Mutations of a minibinder against the Thoeris protein ThsB

The target is a bacterial TIR-like domain-containing protein, ThsB, from the Thoeris antiphage defence system. The binder is a helical minibinder of 90 residues.

Target sequence: MANHAVFISYDHSEDVHYKRLLEAWDANSNFDFQFENHSVRQPINSTYAPAIKTAITKKMQNASHLLVIVGAKSYTSSWIEWEINKAKELGLKIAAVKINSTYSSPTNLLGCGTSWATSFTKDKIIEALNKA

Starting binder sequence: SNGLSGPALEALKKKMQKESAETMFHFLEEYKKTGDDQHVEHIIAVVEGAKVNARESNKEVLAGLKKVPRNSPTKKRLIRVLRRKIRESQ

Predicted starting complex, target first:
Amino acid sequence: MANHAVFISYDHSEDVHYKRLLEAWDANSNFDFQFENHSVRQPINSTYAPAIKTAITKKMQNASHLLVIVGAKSYTSSWIEWEINKAKELGLKIAAVKINSTYSSPTNLLGCGTSWATSFTKDKIIEALNKA
Amino acid sequence: SNGLSGPALEALKKKMQKESAETMFHFLEEYKKTGDDQHVEHIIAVVEGAKVNARESNKEVLAGLKKVPRNSPTKKRLIRVLRRKIRESQ
């Protein structure tokens, strides 16, 4: 069975539990995809940002998909915006899911063929990844 | 001896236990606030997907779950899962 690495873009301070839920679903079932552990806790304008961007780029170069978890603050996240743009640059397939349907999407997810899961459930997220 | 445990392995296990516990408690709090069984389903997924059994955290979640006055088939299923995990962790 083929596995593809999925880079998860999410706001750690707000949404880490949903990223961990995805990892738990992956551990419980035979996903076609493997999720990579990523955590960005430094501001995009910090002195550590170039090293972080290099590390993320290397991980995305080994991934097939970006999955964006859209939480309450995702719309304004400079790191999520940067990660979406880098994934587009690298040609990753892009899927997304809102934790709540009322949350605003990062604008650079629009108009680029993003595959949206219709709810934050295992089956809908798998469906979105497969369609991407 | 079972040379499977070293300081680095023990630190990883502790980190994994802590992260699972934090996530279980997050969804338990969401369940307490909303009464939405979907959060109980999320706890089940986290408990069943945990690579390292966290006996004390499972006991705390079980105790917190029992304090919620609502009952449902999903809540009963989580109670069974937690009791099993607690038994398995000695």

The site is a helical stretch of the target, from H17 to N28, together with a nearby loop. It mixes aromatic, aliphatic and polar side chains, and the binder faces it with its first and second helices. All structures here are computed, and every statement about binding rests on a prediction rather than a measurement. Each design adds binder mutations to the running best, which at first is the starting sequence.

Design 1. The mutation is R83→E, a charge reversal in the binder's fourth helix, where the arginine makes no lasting contact with the target. It leaves predicted binding about the same. The glutamate makes no steady contact either, so the charge here probably matters little to the interface. The starting sequence remains the running best.

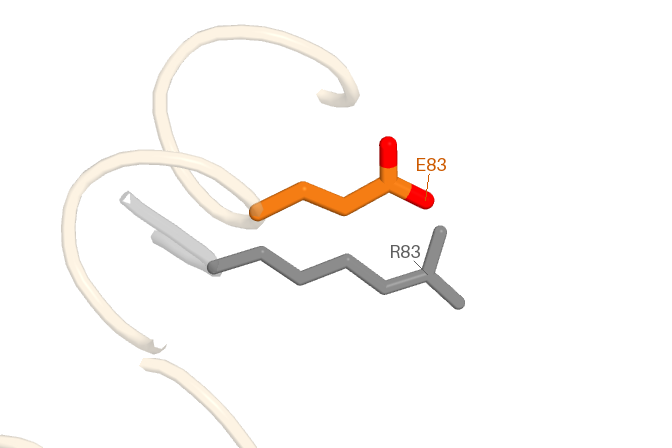
R83→E is shown with the old side chain in gray and the new one in orange; target residues, blue in the close-ups, are too distant to be drawn here. These views use one predicted model apiece and draw its polar contacts as dashes; some don't hold up in repeat predictions, and the text doesn't count them.

Design 2. In E22→F + A45→I, the binder's first helix gives up a glutamate that forms a salt bridge with target R20, and its second helix an alanine that rests against target W25. The prediction points to a large loss of affinity. The binder can no longer be placed reliably, so its new contacts are unknown. Losing the charge pair or crowding the alanine's space could be responsible, and the two cannot be separated. Neither mutation is kept.

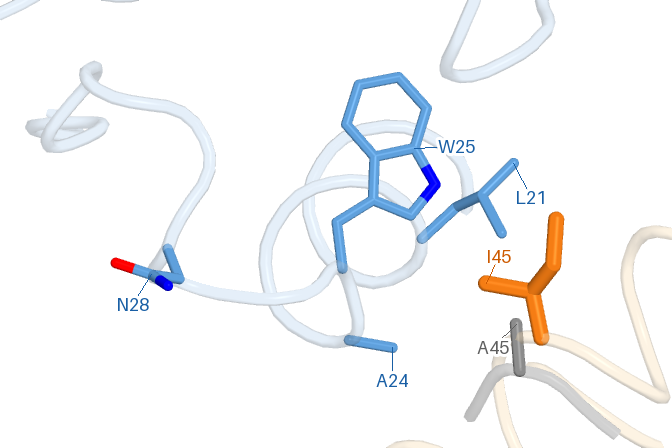
A45→I is shown with target L21, A24, W25 and N28.

Design 3. F27→I replaces a first-helix phenylalanine that lies against target H17, Y18 and L21. The variant shows greatly reduced predicted binding and has no dependable position on the target. Isoleucine is hydrophobic too, but it is shorter and branches close to the backbone. The likely lesson is that this patch needs the reach and flat face of the ring. F27 stays.

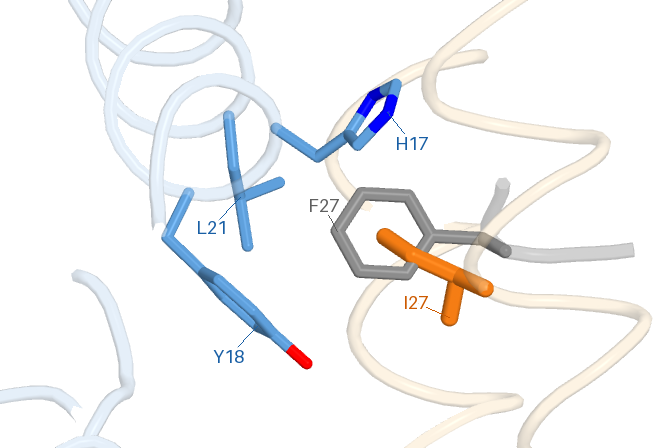
F27→I is shown with target H17, Y18 and L21.

Design 4. H42→R + K67→A alters a second-helix histidine that touches target L21 and W25, and a third-helix lysine with no steady target contact. The change helps predicted binding. R42 no longer touches target W25, but it stays against L21 and forms a hydrogen bond to the backbone of F120 in the target's loop. A67 makes no contact. Arginine suits such a spot in principle, since its long stem can cover a leucine while its tip donates a hydrogen bond. That is a plausible source of the gain, although the pair is tested together. This design becomes the running best.

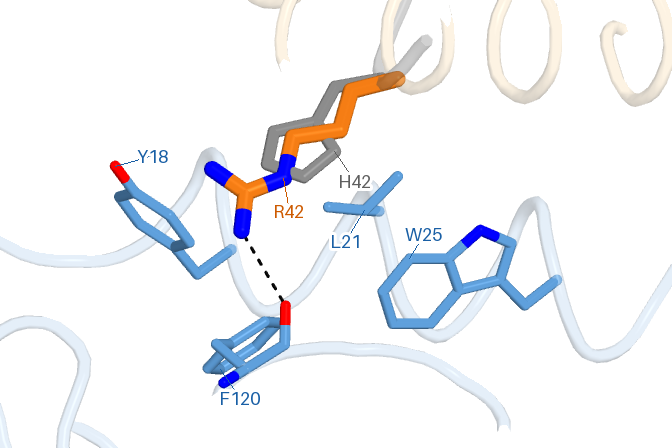
H42→R is shown with target Y18, L21, W25 and F120.

Design 5. H26→F exchanges a first-helix histidine that sits against target H17. Relative to the running best, modelled binding moves upward. The phenylalanine keeps the contact with target H17 and extends it to Y18. A larger, less polar ring probably covers these two aromatic side chains more fully, right beside the binder's F27. The mutation is carried forward.

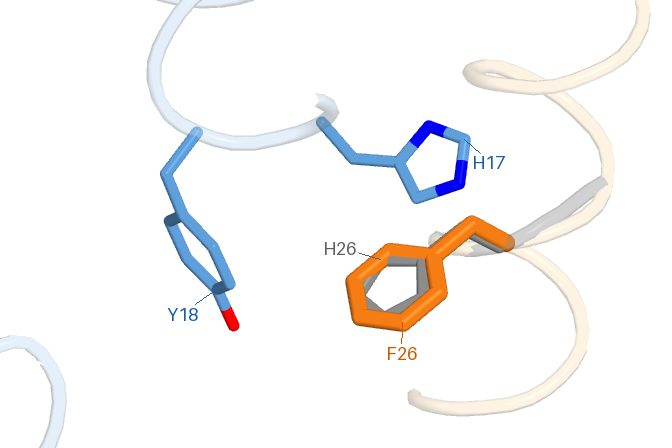
H26→F is shown with target H17 and Y18.

Design 6. The next pair is R42→H + V47→A, both in the second helix. The arginine contacts target L21 and the F120 backbone, while the valine has no regular contact with the target. Together the mutations hurt predicted binding. H42 still touches target L21 but does not bond to F120, and the backbone hydrogen bond between binder E19 and target R20 also disappears. This agrees with a useful role for the arginine's reach, though V47→A may contribute. The running best is unchanged.

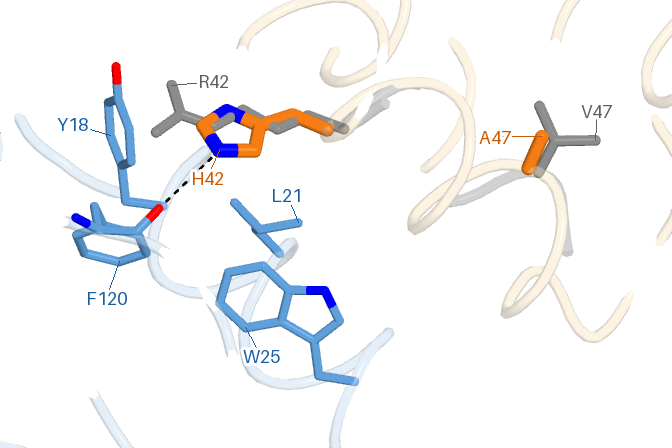
R42→H + V47→A is shown with target Y18, L21, W25 and F120.

Design 7. M24→A + V46→I changes a first-helix methionine with no steady target contact and a second-helix valine that only grazes target L21 and A24. The prediction suggests little or no effect on affinity. I46 settles more fully against target L21, and the new alanine stays out of the interface. Either the added contact is worth little or removing the methionine offsets it. The pair is not carried forward.

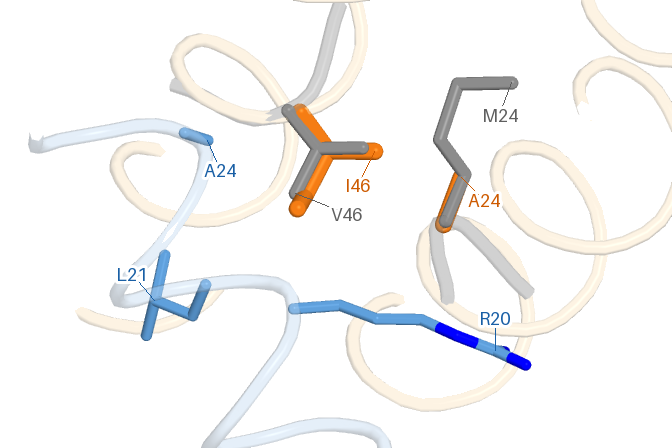
M24→A + V46→I is shown with target R20, L21 and A24.

Design 8. F25→Q + E48→L replaces a phenylalanine in the first helix and a glutamate in the second, neither of which holds a contact with the target. The variant shows improved predicted binding. Q25 makes no contact, and L48 just brushes target N28. The clearer difference lies nearby, where binder A45 and G49 gain backbone hydrogen bonds to target N28. The second helix may now sit more favorably against that residue, an indirect effect that cannot be assigned to either mutation alone. This design is the new running best.

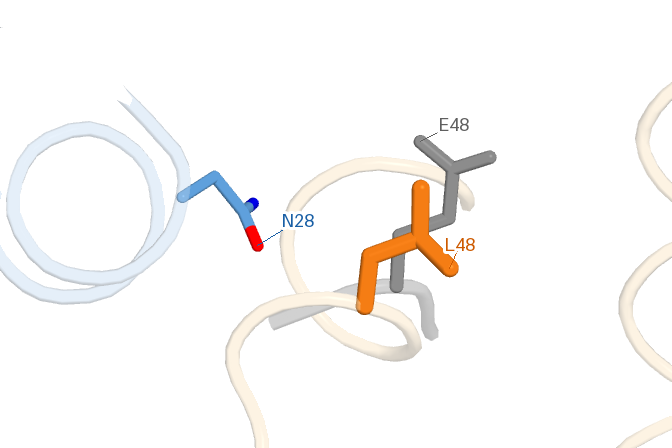
E48→L is shown with target N28.

Design 9. F26→V + A45→L removes the binder ring that covers target H17 and Y18 and enlarges the alanine involved in backbone bonding to target N28. The change severely hurts predicted binding, and no reliable arrangement of the complex emerges. Valine may be too small for the aromatic patch, and leucine too large where the second helix approaches the target. As in design 2, a bulkier residue 45 accompanies a large predicted loss without being tested alone. Both mutations are dropped.

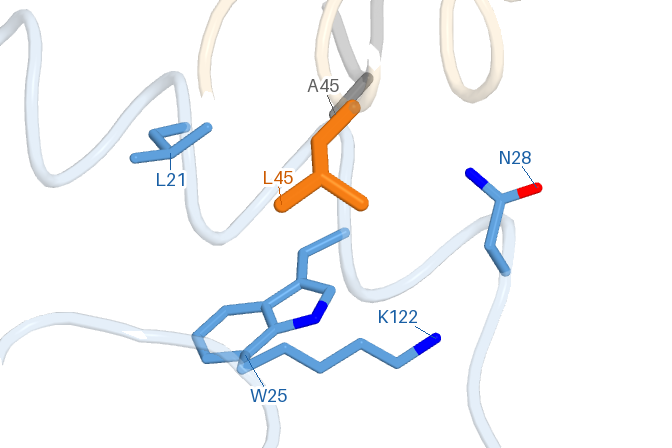
A45→L is shown with target L21, W25, N28 and K122.

Design 10. E22→D + Q38→E shortens the binder glutamate paired with target R20 and puts a charge on a second-helix glutamine that has no steady target contact. Modelled binding moves neither clearly up nor down. D22 loses the salt bridge and only skims target H17 and R20, while E38 lightly touches target T121. The salt bridge therefore seems dispensable, at least with a negative charge still nearby and E38 present. The running best stands.

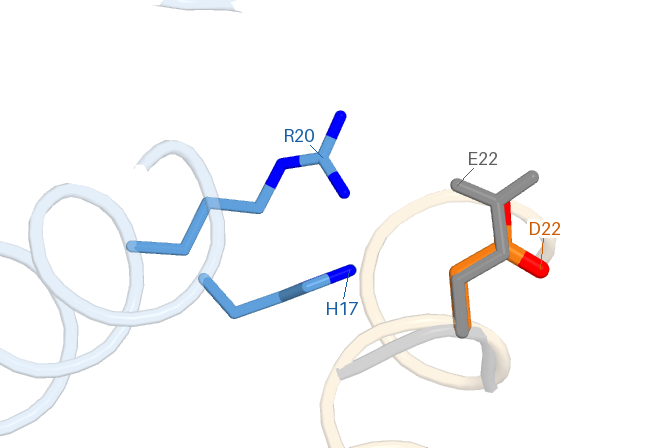
E22→D is shown with target H17 and R20.

Design 11. In T23→S + G49→R, the first-helix threonine both lies against and hydrogen-bonds to target H17 and R20, and the second-helix glycine makes a backbone hydrogen bond with target N28. The pair greatly weakens predicted binding. S23 keeps only the bond to target H17, and R49 lies against target A24 and A27 in place of the N28 bond. The backbone bonds from binder E19 to target R20 and from binder A45 to target N28 also go. Threonine's methyl group may help seat the first helix, and a long side chain at 49 may displace the second. Neither mutation is retained.

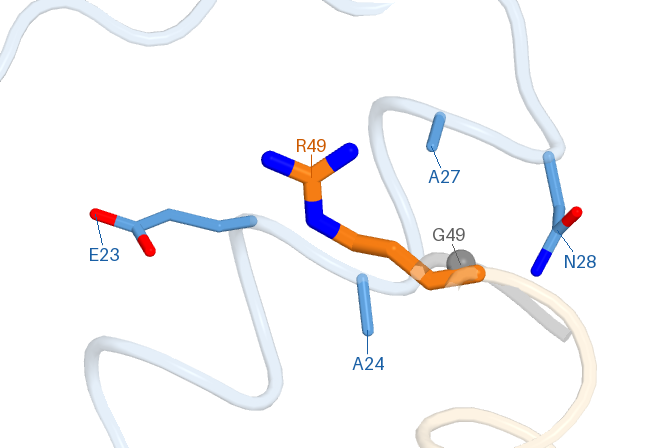
G49→R is shown with target E23, A24, A27 and N28.

Design 12. R42→W replaces the binder arginine that spans target L21 and the F120 backbone. The prediction indicates a loss of affinity. The tryptophan touches a wider area, comprising target Y18, L21, W25 and F120. However, the hydrogen bond to F120 is gone, as are the backbone bonds from binder A45 and G49 to target N28. The bulky ring probably disturbs the seating of the second helix, and the extra hydrophobic contact does not appear to compensate. R42 stays.

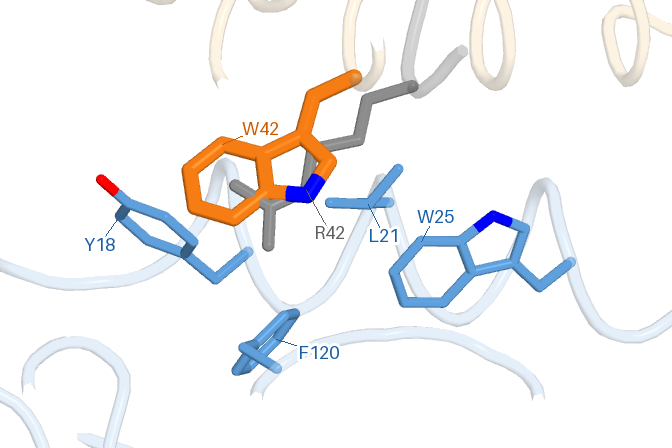
R42→W is shown with target Y18, L21, W25 and F120.

Design 13. T23→H + F26→L changes two first-helix residues, the threonine bonded to target H17 and R20 and the phenylalanine against target H17 and Y18. The variant shows far weaker predicted binding, with its placement too uncertain to read contacts from. Histidine may not fit the threonine's space, and leucine lacks an aromatic face. Either could account for the result, and both are discarded.

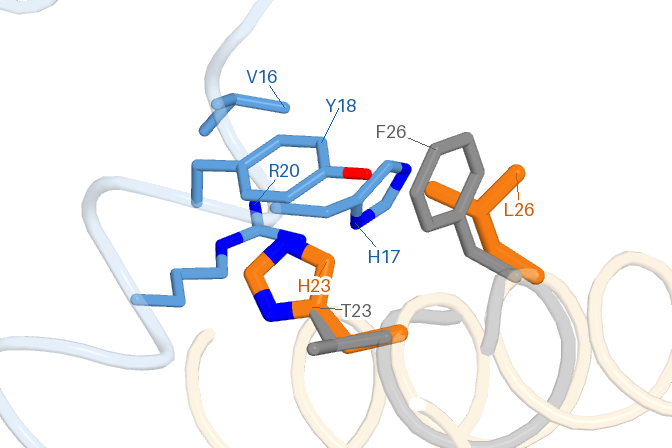
T23→H + F26→L, laid onto the earlier design's pose, is shown with target V16, H17, Y18 and R20.

Design 14. E19→Y + F27→I again removes the binder ring against target H17, Y18 and L21. It also replaces a first-helix glutamate that by now engages target R20 through a salt bridge, a backbone hydrogen bond and close contact. The change sharply hurts predicted binding and leaves the binder without a trustworthy position. F27→I alone has a similar effect in design 3, so this says little about tyrosine at 19. The pair is not kept.

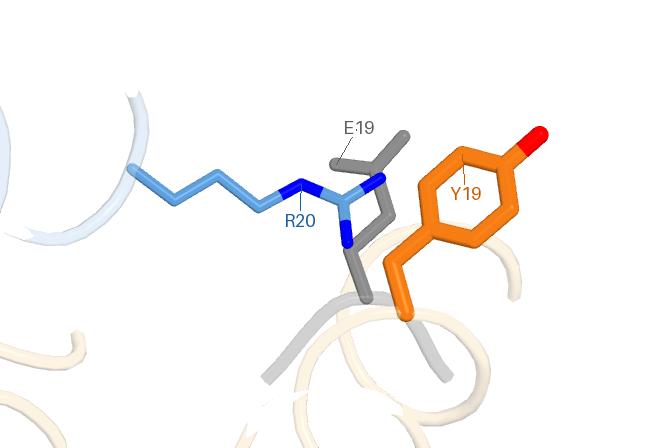
E19→Y, laid onto the earlier design's pose, is shown with target R20.

Design 15. E19→F + E22→L puts hydrophobic residues in place of both binder glutamates that form salt bridges with target R20. Against the running best, modelled binding moves steeply downward, and no well-defined complex is obtained. The arginine is left without either acidic partner. Taken with design 10, this suggests that negative charge near target R20 matters more than the particular salt bridge from position 22. Both glutamates stay.

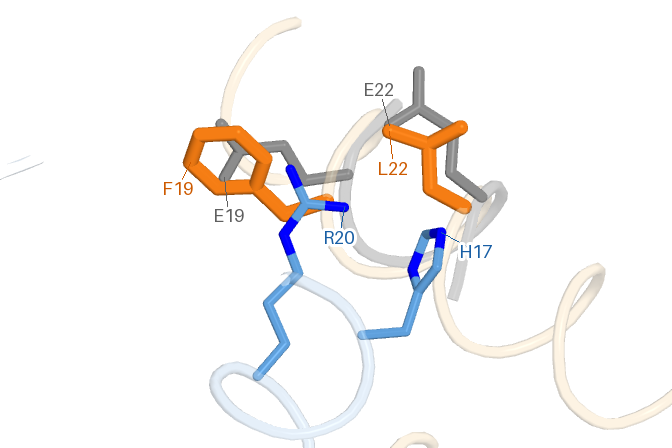
E19→F + E22→L, laid onto the earlier design's pose, is shown with target H17 and R20.

Design 16. The mutations E22→M + F27→L replace the binder glutamate paired with target R20 and the ring against target H17, Y18 and L21. They badly weaken predicted binding. M22 makes only glancing contact with target H17 and R20, and L27 holds no contact at all. Binder E19 and T23 also lose their hydrogen bonds to target R20. Leucine thus appears not to stand in for the ring at 27, although the lost charge may share the responsibility. The running best is retained.

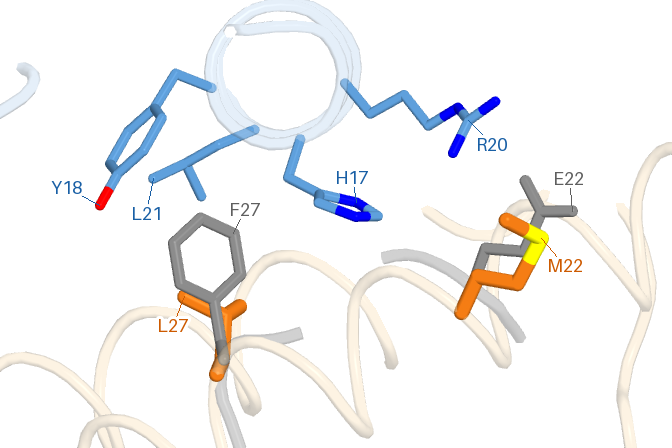
E22→M + F27→L is shown with target H17, Y18, R20 and L21.

Design 17. F26→I changes only the binder phenylalanine that covers target H17 and Y18. The prediction signals a large drop in affinity. I26 touches target H17 but not Y18, and the neighboring binder F27 loses its own contact with H17. The ring at 26 probably both covers the target and helps position the ring at 27, which hydrophobicity alone does not achieve. F26 stays.

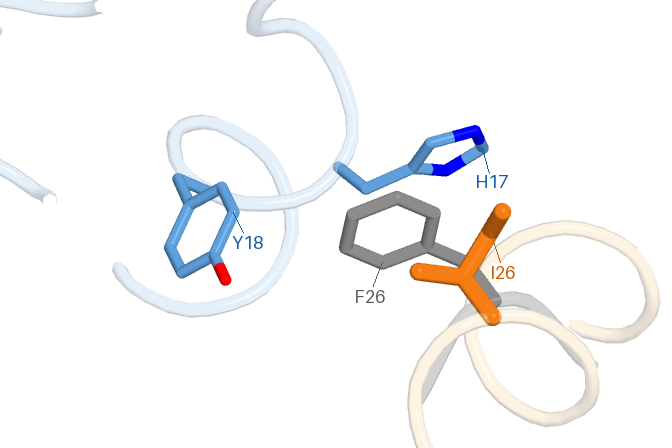
F26→I is shown with target H17 and Y18.

Design 18. E22→P + F26→L alters the binder's salt bridge to target R20 and its ring against target H17 and Y18. The variant shows much reduced predicted binding. L26 still reaches both target residues, but P22 scarcely meets target H17 and the binder shifts on the site. Binder T23 loses its hold on target R20, and binder F27 its contact with target H17. Proline lacks the amide hydrogen a helix normally uses and may distort this turn, though the leucine's share is unresolved. Neither mutation is kept.

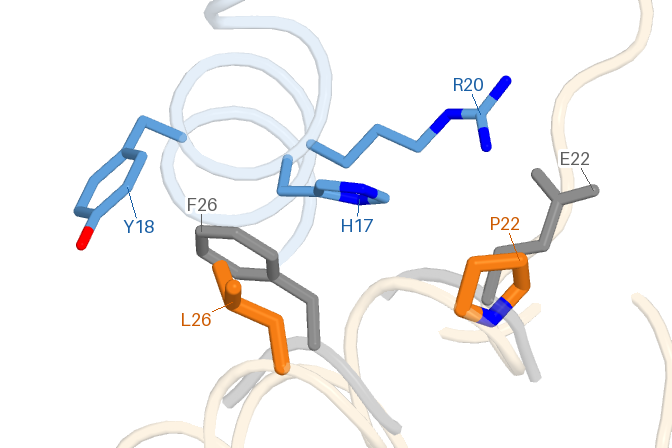
E22→P + F26→L is shown with target H17, Y18 and R20.

The best design overall is design 8, which carries F25→Q + H26→F + H42→R + E48→L + K67→A. Its predicted binding is far better than that of the starting sequence, and its interface is modelled with confidence.

Final binder sequence: SNGLSGPALEALKKKMQKESAETMQFFLEEYKKTGDDQHVERIIAVVLGAKVNARESNKEVLAGLKAVPRNSPTKKRLIRVLRRKIRESQ

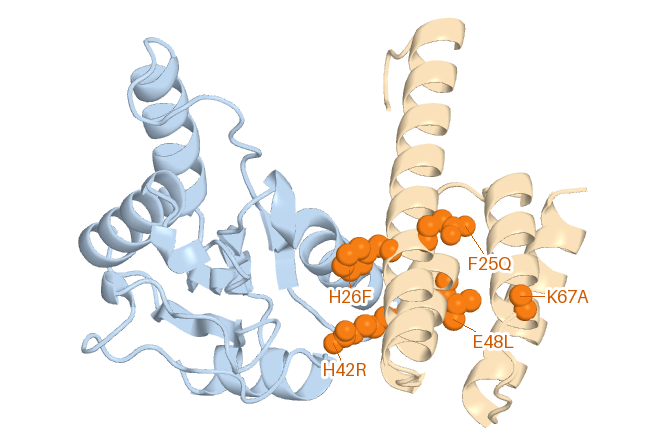
The whole final complex is shown with the target in pale blue, the binder in pale orange and the side chains that differ from the start as orange spheres.

On the binder's first helix, the predictions favor phenylalanines at 26 and 27, which together cover target H17, Y18 and L21. Aliphatic replacements are best avoided, and isoleucine alone causes a large predicted loss at either position. Threonine is favored at 23, where it bonds to target H17 and R20, although its alternatives are tested only in pairs. Target R20 appears to want acidic partners, with glutamate at 19 and glutamate, or possibly aspartate, at 22. Every design with a nonpolar residue or proline at 19 or 22 fares far worse, always alongside another mutation.

On the second helix, the predictions favor arginine at 42, lying against target L21 and reaching the F120 backbone, over histidine or tryptophan. They also favor keeping A45 and G49 small, which likely permits their backbone bonds to target N28, though this too rests on paired mutations. Added bulk is best avoided where it costs these hydrogen bonds, even when it touches more of the target.